# Side-chain replacements in a nanobody designed against ribosomal protein L24

The target was 50S ribosomal protein L24 from Candidatus Bathyarchaeota archaeon.

Target sequence: MVNERHLAYKSSSVHLSRELRAKYGFRSLPVRTGDRVLIIRGDYKGVEGDVSRVDRNRGRIYVSGVYRENARGEQRLVPIPLNSVILVKIDEKDKWRQRIIERKRKAVKEASESGA

Starting nanobody, numbered sequentially along the chain: QVQLQESGGGLVQAGGSLRLSCAASGSIDSDNAMGWYRQAPGKEREFVAGISSKRLLVYADSVKGRFTISRDNAKNTVYLQMNSLKPEDTAVYYCAVADSFELLYGPSEDELGAYWGQGTQVTVSS

The predicted pose of the binder on its target:
Amino acid sequence: MVNERHLAYKSSSVHLSRELRAKYGFRSLPVRTGDRVLIIRGDYKGVEGDVSRVDRNRGRIYVSGVYRENARGEQRLVPIPLNSVILVKIDEKDKWRQRIIERKRKAVKEASESGA
Amino acid sequence: QVQLQESGGGLVQAGGSLRLSCAASGSIDSDNAMGWYRQAPGKEREFVAGISSKRLLVYADSVKGRFTISRDNAKNTVYLQMNSLKPEDTAVYYCAVADSFELLYGPSEDELGAYWGQGTQVTVSS
């Protein structure tokens, strides 16, 4: 019996850029469609784009505008490993995402107050 | 040295199409990247599209779905097919070539990693 596929969502986490870490106070967040990433390693290093699709089971994202051409001349989106990107802009358009962000900010704030 | 020759620019009505070409000559690494930038009056030069000799491709958000980049590796020639043109696409289009994708995206003011053409004007009338 398969009771849960716990934490496939958590395994889709990517690190925040320095600018975002300063703004939000936490280091990582599960990536989603609509976020913007910078590719930091591999053939596309230096490319920035919006996340168009997330494959959580394989730990891959697809970045809008990032393609490879096959032998037939067809251009296909390239799966990018999660450890090859960082978040540079977080999509906060819906309440679910806002609550996740708020909870993580609160947890960081509480930790710093107890250590102060 | 590397020399770049762009062609194919011109005046076109909105919704129309143009095809840009850029041939590179000189000492070019077999593993290279070629691409297009553009600069509208009063704006910074911006990336449009790039393609490596290994058929890796990147498009800027503003042109994806409308522009298609391709290349002929034997001729070191890159092409940009521009469809559904808008007045906002009006700019001087510059061809660039570099030894890698990373260098093609390198600092635009420090062009030590890329060679640039002289540009070709594209004007899209409304």
């Amino acid at each position: 019996m398969v009771n849960e596929r716990h934490l496939a969502y958590k395994s889709s986490s990517v690190h925040l850029s320095r600018e975002l870490r300063a703004k939000y106070g936490f280091r990582s967040l599960p990536v989603r469609t609509g976020d913007r990433v910078l590719i930091i390693r591999g053939d596309y290093k230096g490319v920035e784009g919006d996340v168009s699709r997330v494959d959580r089971n394989r730990g891959r994202i697809y970045v809008s505008g990032v393609y490879r051409e096959n032998a037939r001349g067809e251009q296909r989106l390239v799966p990018i490993p999660l450890n090859s990107v960082i978040l540079v802009k977080i999509d906060e358009k819906d309440k679910w995402r806002q609550r996740i962000i708020e909870r993580k900010r609160k947890a960081v704030k509480e930790a710093s107050e107890s250590g102060a | 040295q590397v020399q770049l020759q762009e062609s194919g620019g011109g005046l076109v009505q909105a919704g129309g199409s143009l095809r840009l070409s850029c041939a590179a000559s000189g000492s070019i690494d077999s593993d290279n990247a070629m691409g297009w930038y553009r600069q509208a009056p009063g704006k910074e030069r911006e990336f449009v599209a790039g393609i490596s000799s290994k058929r890796l491709l990147v498009y800027a958000d503003s042109v994806k779905g409308r522009f298609t980049i391709s290349r002929d590796n034997a001729k070191n020639t890159v092409y940009l097919q521009m469809n559904s043109l808008k007045p906002e696409d009006t700019a001087v289009y510059y061809c660039a070539v570099a030894d890698s994708f990373e260098l093609l995206y390198g600092p635009s003011e420090d062009e030590l990693g890329a060679y640039w053409g002289q540009g070709t004007q594209v004007t899209v009338s409304s």

All structures and outcomes reflect a computational model's view of the interface, and none was measured in the laboratory.

## 1. Binder positions 57 and 110

Replacing leucine 57 with isoleucine in CDR2 and aspartate 110 with glycine in CDR3 appeared, in the prediction, beneficial to binding. This candidate succeeded the starting design as the baseline.

Leu57 had formed a backbone-to-backbone hydrogen bond with target Tyr67 and rested against Tyr67, Arg68, Glu69 and Gln75. Ile57 kept the bond but packed against only Tyr67 and Gln75. Beta-branched residues favor extended backbones, so isoleucine may have suited pairing with this target strand. Position 110 had no persistent target contact in either form, and the two contributions could not be separated.

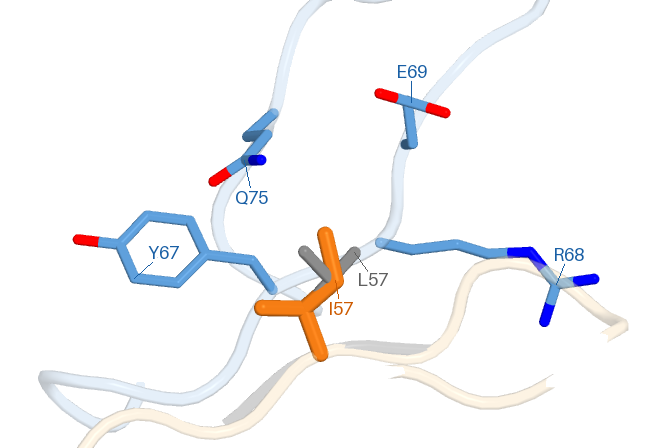
Leucine 57 to isoleucine, with the old side chain in gray, the new one in orange and target Tyr67, Arg68, Glu69 and Gln75 in blue. Here and below, any dashes link polar atoms that lie close in one sampled model; some don't hold up in repeat predictions, and the text doesn't count them.

## 2. Binder position 56

Against the baseline, leucine 56 to proline was predicted to make the nanobody a far poorer binder, and it was discarded.

Leu56, in CDR2, had lain against target Asp43, Tyr44 and Arg68. With proline, the complex could not be modelled reliably. Position 56 sat between two residues whose backbones bonded to the target, and proline, with its constrained ring and missing amide hydrogen, probably disturbed that extended segment.

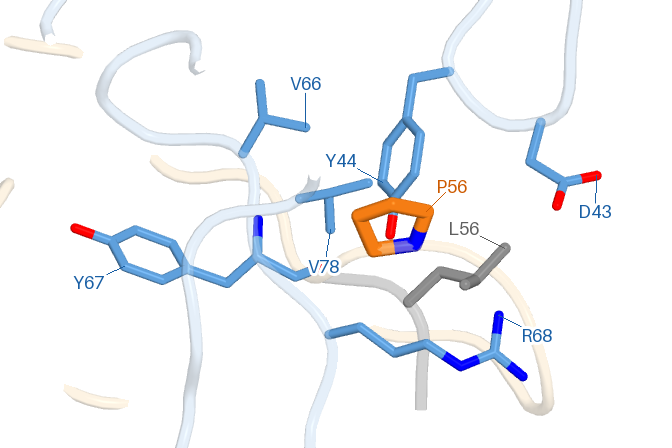
Leucine 56 to proline, overlaid on the baseline pose near target Asp43, Tyr44, Tyr67 and Arg68.

## 3. Binder positions 54 and 55

For lysine 54 to glutamate with arginine 55 to tryptophan, the predicted change in binding was a large decrease. The baseline stood.

In CDR2, Lys54 had only grazed target Arg68, whereas Arg55 had engaged Glu69 through a backbone hydrogen bond, packing and a salt bridge. No dependable binding arrangement emerged for the candidate. Removing two positive charges and adding a negative one near target Asp43 and Glu69 was plausibly unfavorable, as was tryptophan's bulk, but neither replacement was tested alone.

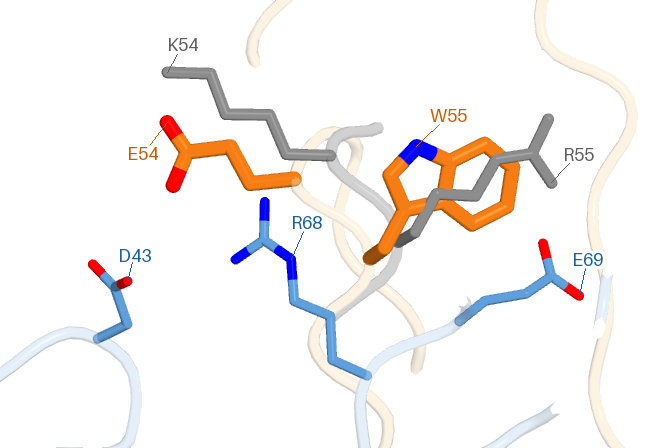
Lysine 54 to glutamate and arginine 55 to tryptophan, overlaid on the baseline pose beside target Asp43, Arg68 and Glu69.

## 4. Binder position 59

After the replacement of tyrosine 59 by leucine, the binder was predicted to hold the target more loosely than the baseline did. Tyrosine was retained.

Both versions of this CDR2 residue bonded backbone to backbone with target Gly65 and packed against Tyr67. Leucine, however, has no polar side-chain group, and the hydrogen bond to target Gln75 disappeared. That loss, perhaps together with the loss of the aromatic ring, was the likely cost.

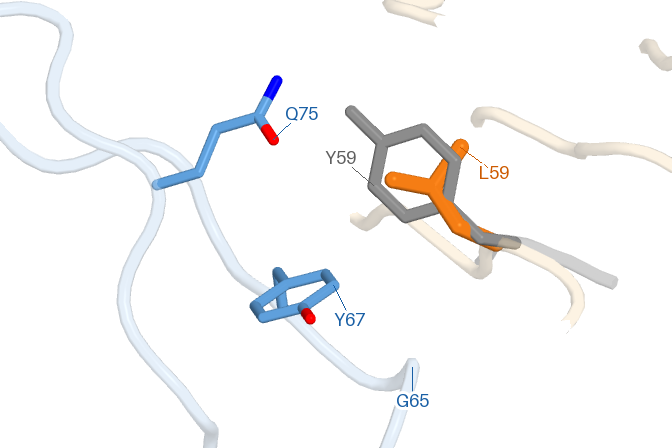
Tyrosine 59 to leucine, with target Gly65, Tyr67 and Gln75.

## 5. Binder positions 56 and 59

Leucine 56 to phenylalanine, combined with tyrosine 59 to lysine, appeared detrimental to modelled binding and was not adopted.

Phe56 touched the same target residues as leucine, and Lys59 preserved tyrosine's contacts, including the hydrogen bond to Gln75. The differences lay elsewhere. Binder Asp61 gained a hydrogen bond to target Ser64 but lost its salt bridge to Arg36, and binder Phe101 moved off target Tyr44. The bulkier ring at 56 or the flexible chain at 59 may have shifted the fit, so keeping the local contacts was no guarantee.

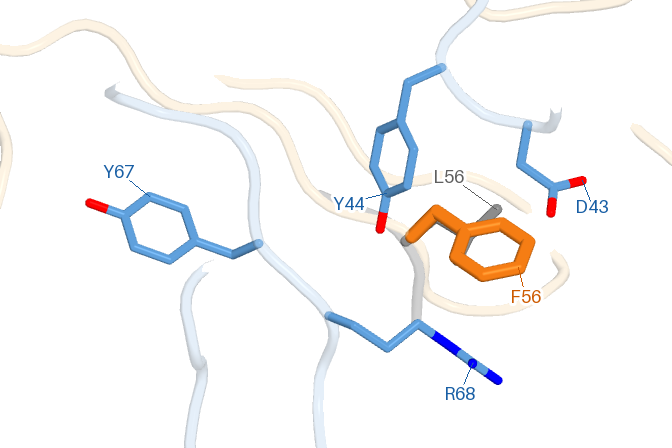
Leucine 56 to phenylalanine, with target Asp43, Tyr44, Tyr67 and Arg68.

## 6. Binder position 56

Relative to the baseline, leucine 56 to alanine was predicted to yield a better binder, and the candidate became the new baseline.

Ala56 kept only the contact with target Tyr44, giving up Asp43 and Arg68, and binder Phe101 also left Tyr44. The contacts alone therefore did not explain the gain. One interpretation was that a methyl group fitted more easily beside these charged target residues than a larger hydrophobe did, while leaving the backbone free of the constraints of proline.

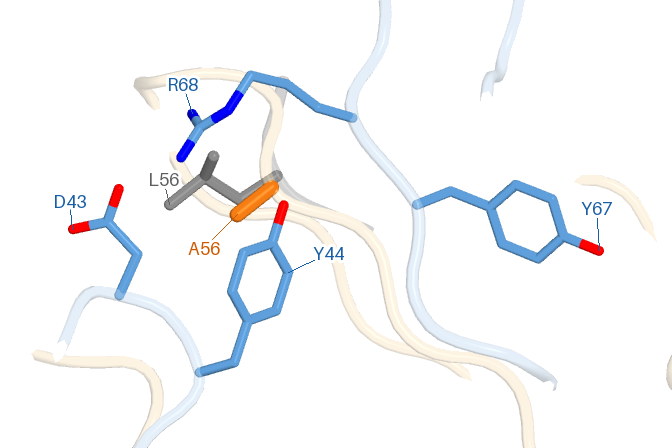
Leucine 56 to alanine, with target Asp43, Tyr44, Tyr67 and Arg68.

## 7. Binder positions 59 and 102

The computed effect of tyrosine 59 to leucine with glutamate 102 to isoleucine was a decrease in binding. Neither was carried forward.

Leu59 again lacked the hydrogen bond to target Gln75. In CDR3, Glu102 had packed against target Lys45 and formed a salt bridge with it, whereas the uncharged Ile102 scarcely reached it. Because Leu59 had been unfavorable alone, any additional cost of Ile102 remained uncertain.

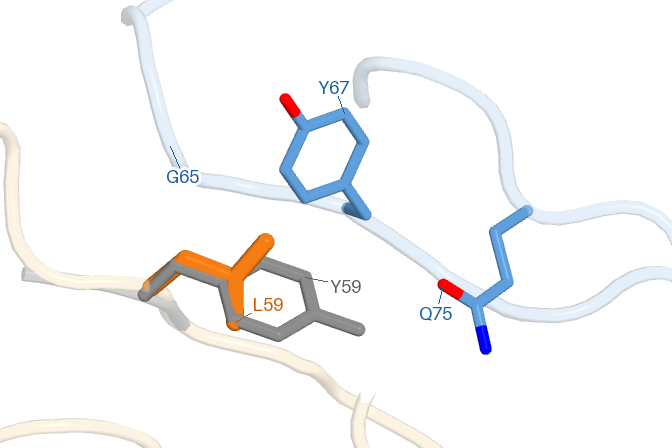
Tyrosine 59 to leucine, shown beside target Gly65, Tyr67 and Gln75.

## 8. Binder positions 53 and 106

With serine 53 changed to arginine and glycine 106 to asparagine, the binder was expected to grip the target more tightly than the baseline did. Both replacements entered the baseline.

Position 53, in CDR2, made no lasting target contact before or after. Gly106, in CDR3, had made none either, but Asn106 formed a hydrogen bond to the backbone of target Gly46. A short amide side chain is well suited to an exposed peptide group, and this bond offered the most direct explanation, although an indirect contribution from Arg53 could not be excluded.

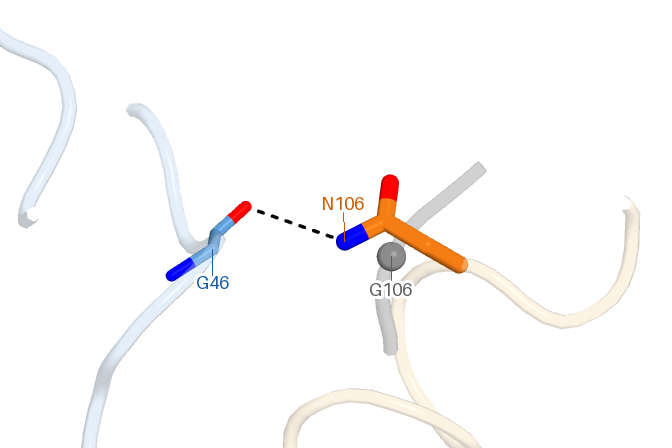
Glycine 106 to asparagine, with target Gly46.

## 9. Binder positions 28 and 55

Isoleucine 28 to leucine, together with arginine 55 to glycine, appeared to impair predicted binding, and the baseline was kept.

Position 28, in CDR1, had no steady contact with the target as either residue. Gly55 maintained the backbone hydrogen bond to target Glu69 but, lacking a side chain, lost both the packing and the salt bridge. This made position 55 the more probable source of the decline.

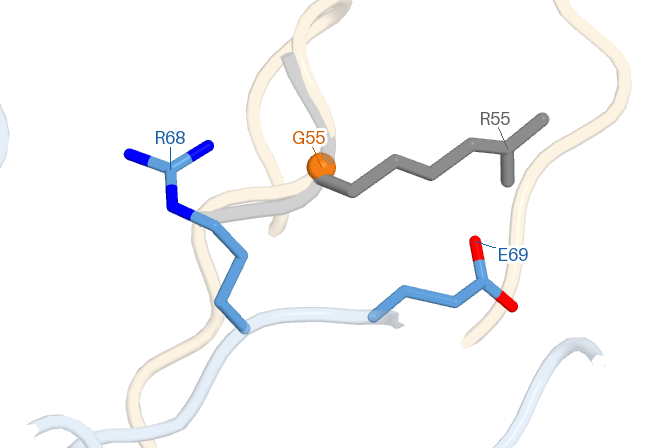
Arginine 55 to glycine, with target Arg68 and Glu69.

## 10. Binder position 55

Compared with the baseline, arginine 55 to glycine alone was predicted to leave a poorer binder and was rejected.

Once more, only the backbone bond to target Glu69 survived. This candidate showed that the replacement was unfavorable without any change at position 28. The arginine side chain presumably contributed through its charge and its packing, and glycine's flexibility may also have loosened the paired segment.

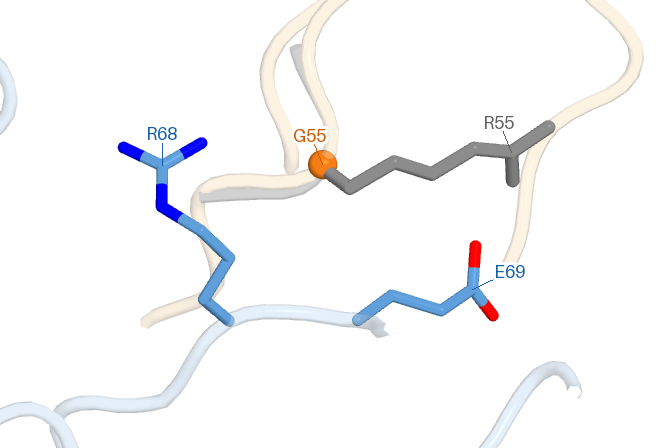
Arginine 55 to glycine, shown beside target Arg68 and Glu69.

## 11. Binder position 58

For valine 58 to alanine, the modelled change in binding was a decrease, so valine stayed.

Val58, in CDR2, had bridged target Tyr44 and Val47, while Ala58 reached only Val47. The shorter side chain probably left this hydrophobic patch underfilled. Alanine thus had opposite effects at positions 56 and 58, although both faced Tyr44.

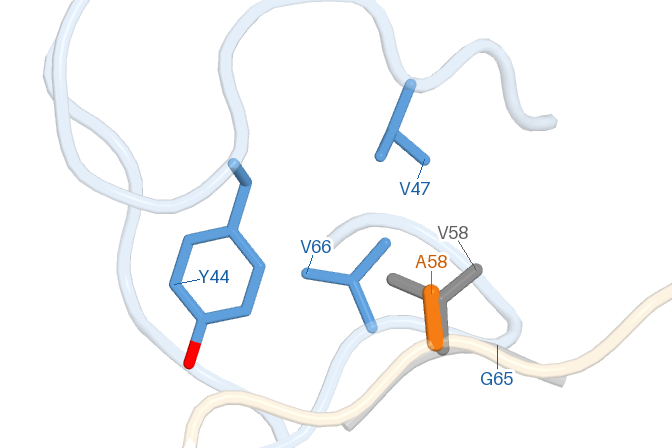
Valine 58 to alanine, with target Tyr44, Val47, Gly65 and Val66.

## 12. Binder positions 101 and 105

After phenylalanine 101 and tyrosine 105 were each replaced by glutamine, the binder's predicted hold on the target was looser than the baseline's. Both aromatics were kept.

In the baseline, these CDR3 residues both rested on target Val47, and Tyr105 also packed against Gly46 and hydrogen-bonded to the backbone of Glu48. Gln101 merely brushed target Asp43, and Gln105 retained only the Val47 contact. Flexible polar chains seemed to cover this surface less well than rings, though the share of each was unresolved.

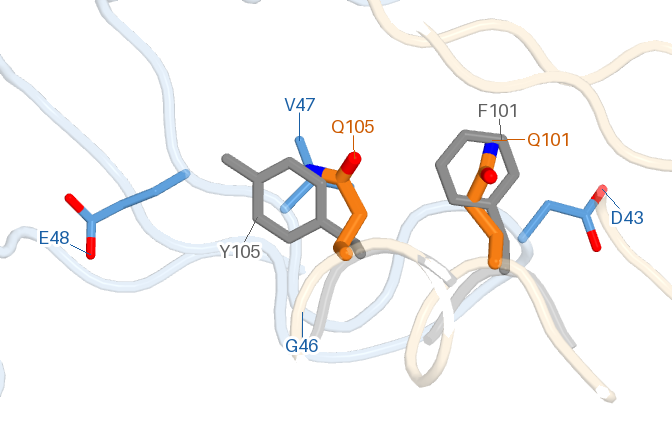
Phenylalanine 101 to glutamine and tyrosine 105 to glutamine, with target Asp43, Gly46, Val47 and Glu48.

## 13. Binder positions 56 and 101

Alanine 56 to proline, paired with phenylalanine 101 to tryptophan, appeared severely detrimental to computed binding and was set aside.

Ala56 had contacted target Tyr44, and Phe101 had contacted Val47, but the candidate could not be placed on the target with confidence. Proline at 56 had done the same on its own, making it the likelier cause and leaving the effect of tryptophan unknown.

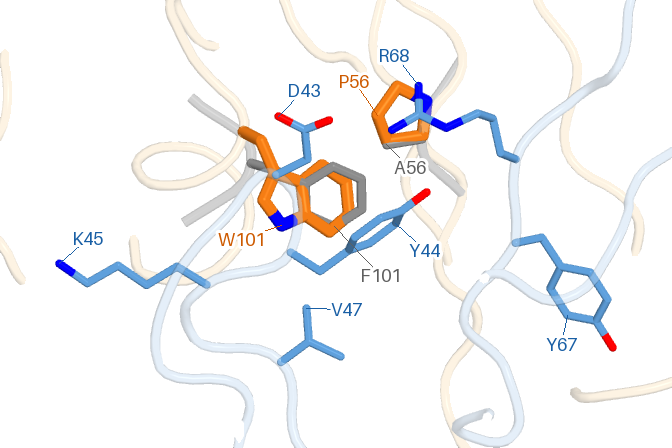
Alanine 56 to proline and phenylalanine 101 to tryptophan, overlaid on the baseline pose near target Asp43, Tyr44, Val47 and Arg68.

## 14. Binder positions 55 and 59

Against the baseline, arginine 55 to tyrosine with tyrosine 59 to leucine was predicted to give a poorer binder. The baseline was unchanged.

Tyr55 kept the backbone bond and the packing with target Glu69, but its neutral ring could not form the salt bridge. Leu59 again forfeited the hydrogen bond to target Gln75. Either loss could have contributed, and Leu59 alone had already lowered predicted binding.

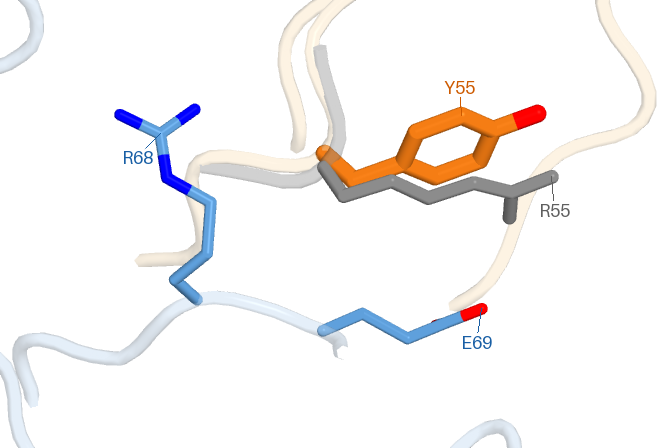
Arginine 55 to tyrosine, with target Arg68 and Glu69.

## 15. Binder positions 55 and 105

The predicted result of arginine 55 to lysine with tyrosine 105 to glutamate was a large decrease in binding. Neither replacement was retained.

Lys55 reproduced all of arginine's interactions with target Glu69, including the salt bridge. Glu105, by contrast, lost the Gly46 packing and the bond to the Glu48 backbone, and made only marginal contact with Val47. A carboxylate is poorly matched to a hydrophobic surface beside an acidic residue, which pointed to position 105, although no candidate isolated it.

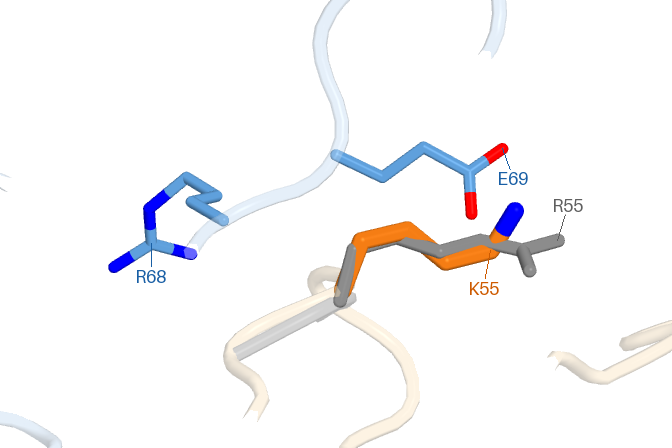
Arginine 55 to lysine, with target Arg68 and Glu69.

## 16. Binder positions 55 and 102

Following the replacement of arginine 55 by serine and glutamate 102 by arginine, the binder was expected to hold the target less tightly than the baseline did. The candidate was dropped.

Ser55 still bonded to and packed against target Glu69, but without a salt bridge. Glu102, which in this baseline only packed against target Lys45, gave way to an arginine that did the same while bringing a like charge close. Both changes plausibly worsened the charge match.

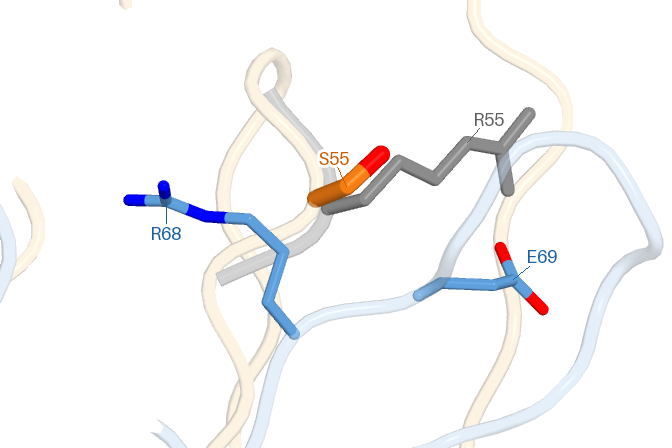
Arginine 55 to serine, with target Arg68 and Glu69.

## Final design

Candidate 8 was the best design overall. It carried serine 53 to arginine, leucine 56 to alanine, leucine 57 to isoleucine, glycine 106 to asparagine and aspartate 110 to glycine. Its interface was modelled with confidence, and its predicted binding far exceeded that of the starting design.

Final sequence: QVQLQESGGGLVQAGGSLRLSCAASGSIDSDNAMGWYRQAPGKEREFVAGISRKRAIVYADSVKGRFTISRDNAKNTVYLQMNSLKPEDTAVYYCAVADSFELLYNPSEGELGAYWGQGTQVTVSS

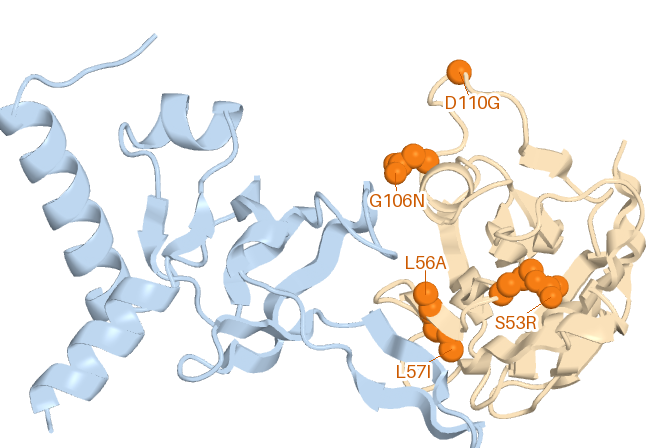
The final complex, with the target in pale blue, the binder in pale orange and the side chains that differ from the start as orange spheres.

## What the predictions favored

The predictions favored an extended CDR2, with binder positions 55, 57 and 59 bonded backbone to backbone with target Glu69, Tyr67 and Gly65. The preferred side chains were arginine at 55 to pair with Glu69, a small residue at 56, beta-branched hydrophobes at 57 and 58, and tyrosine at 59 to meet Tyr67 and Gln75. In CDR3, they favored aromatics at 101 and 105 over target Val47, glutamate at 102 beside Lys45, and asparagine at 106 for the Gly46 backbone. The preferences at 57 and in CDR3 rested on paired replacements and were less certain. Framework residues Asp61, Lys64 and Ile69 contacted target Arg36, Ser64 and Gln75, respectively, but were never varied.

The predictions argued most clearly against proline at 56, and also against glycine at 55, alanine at 58 and leucine at 59. More tentatively, they disfavored other uncharged residues at 55 and acidic side chains at 54 or 105, near the target's own carboxylates.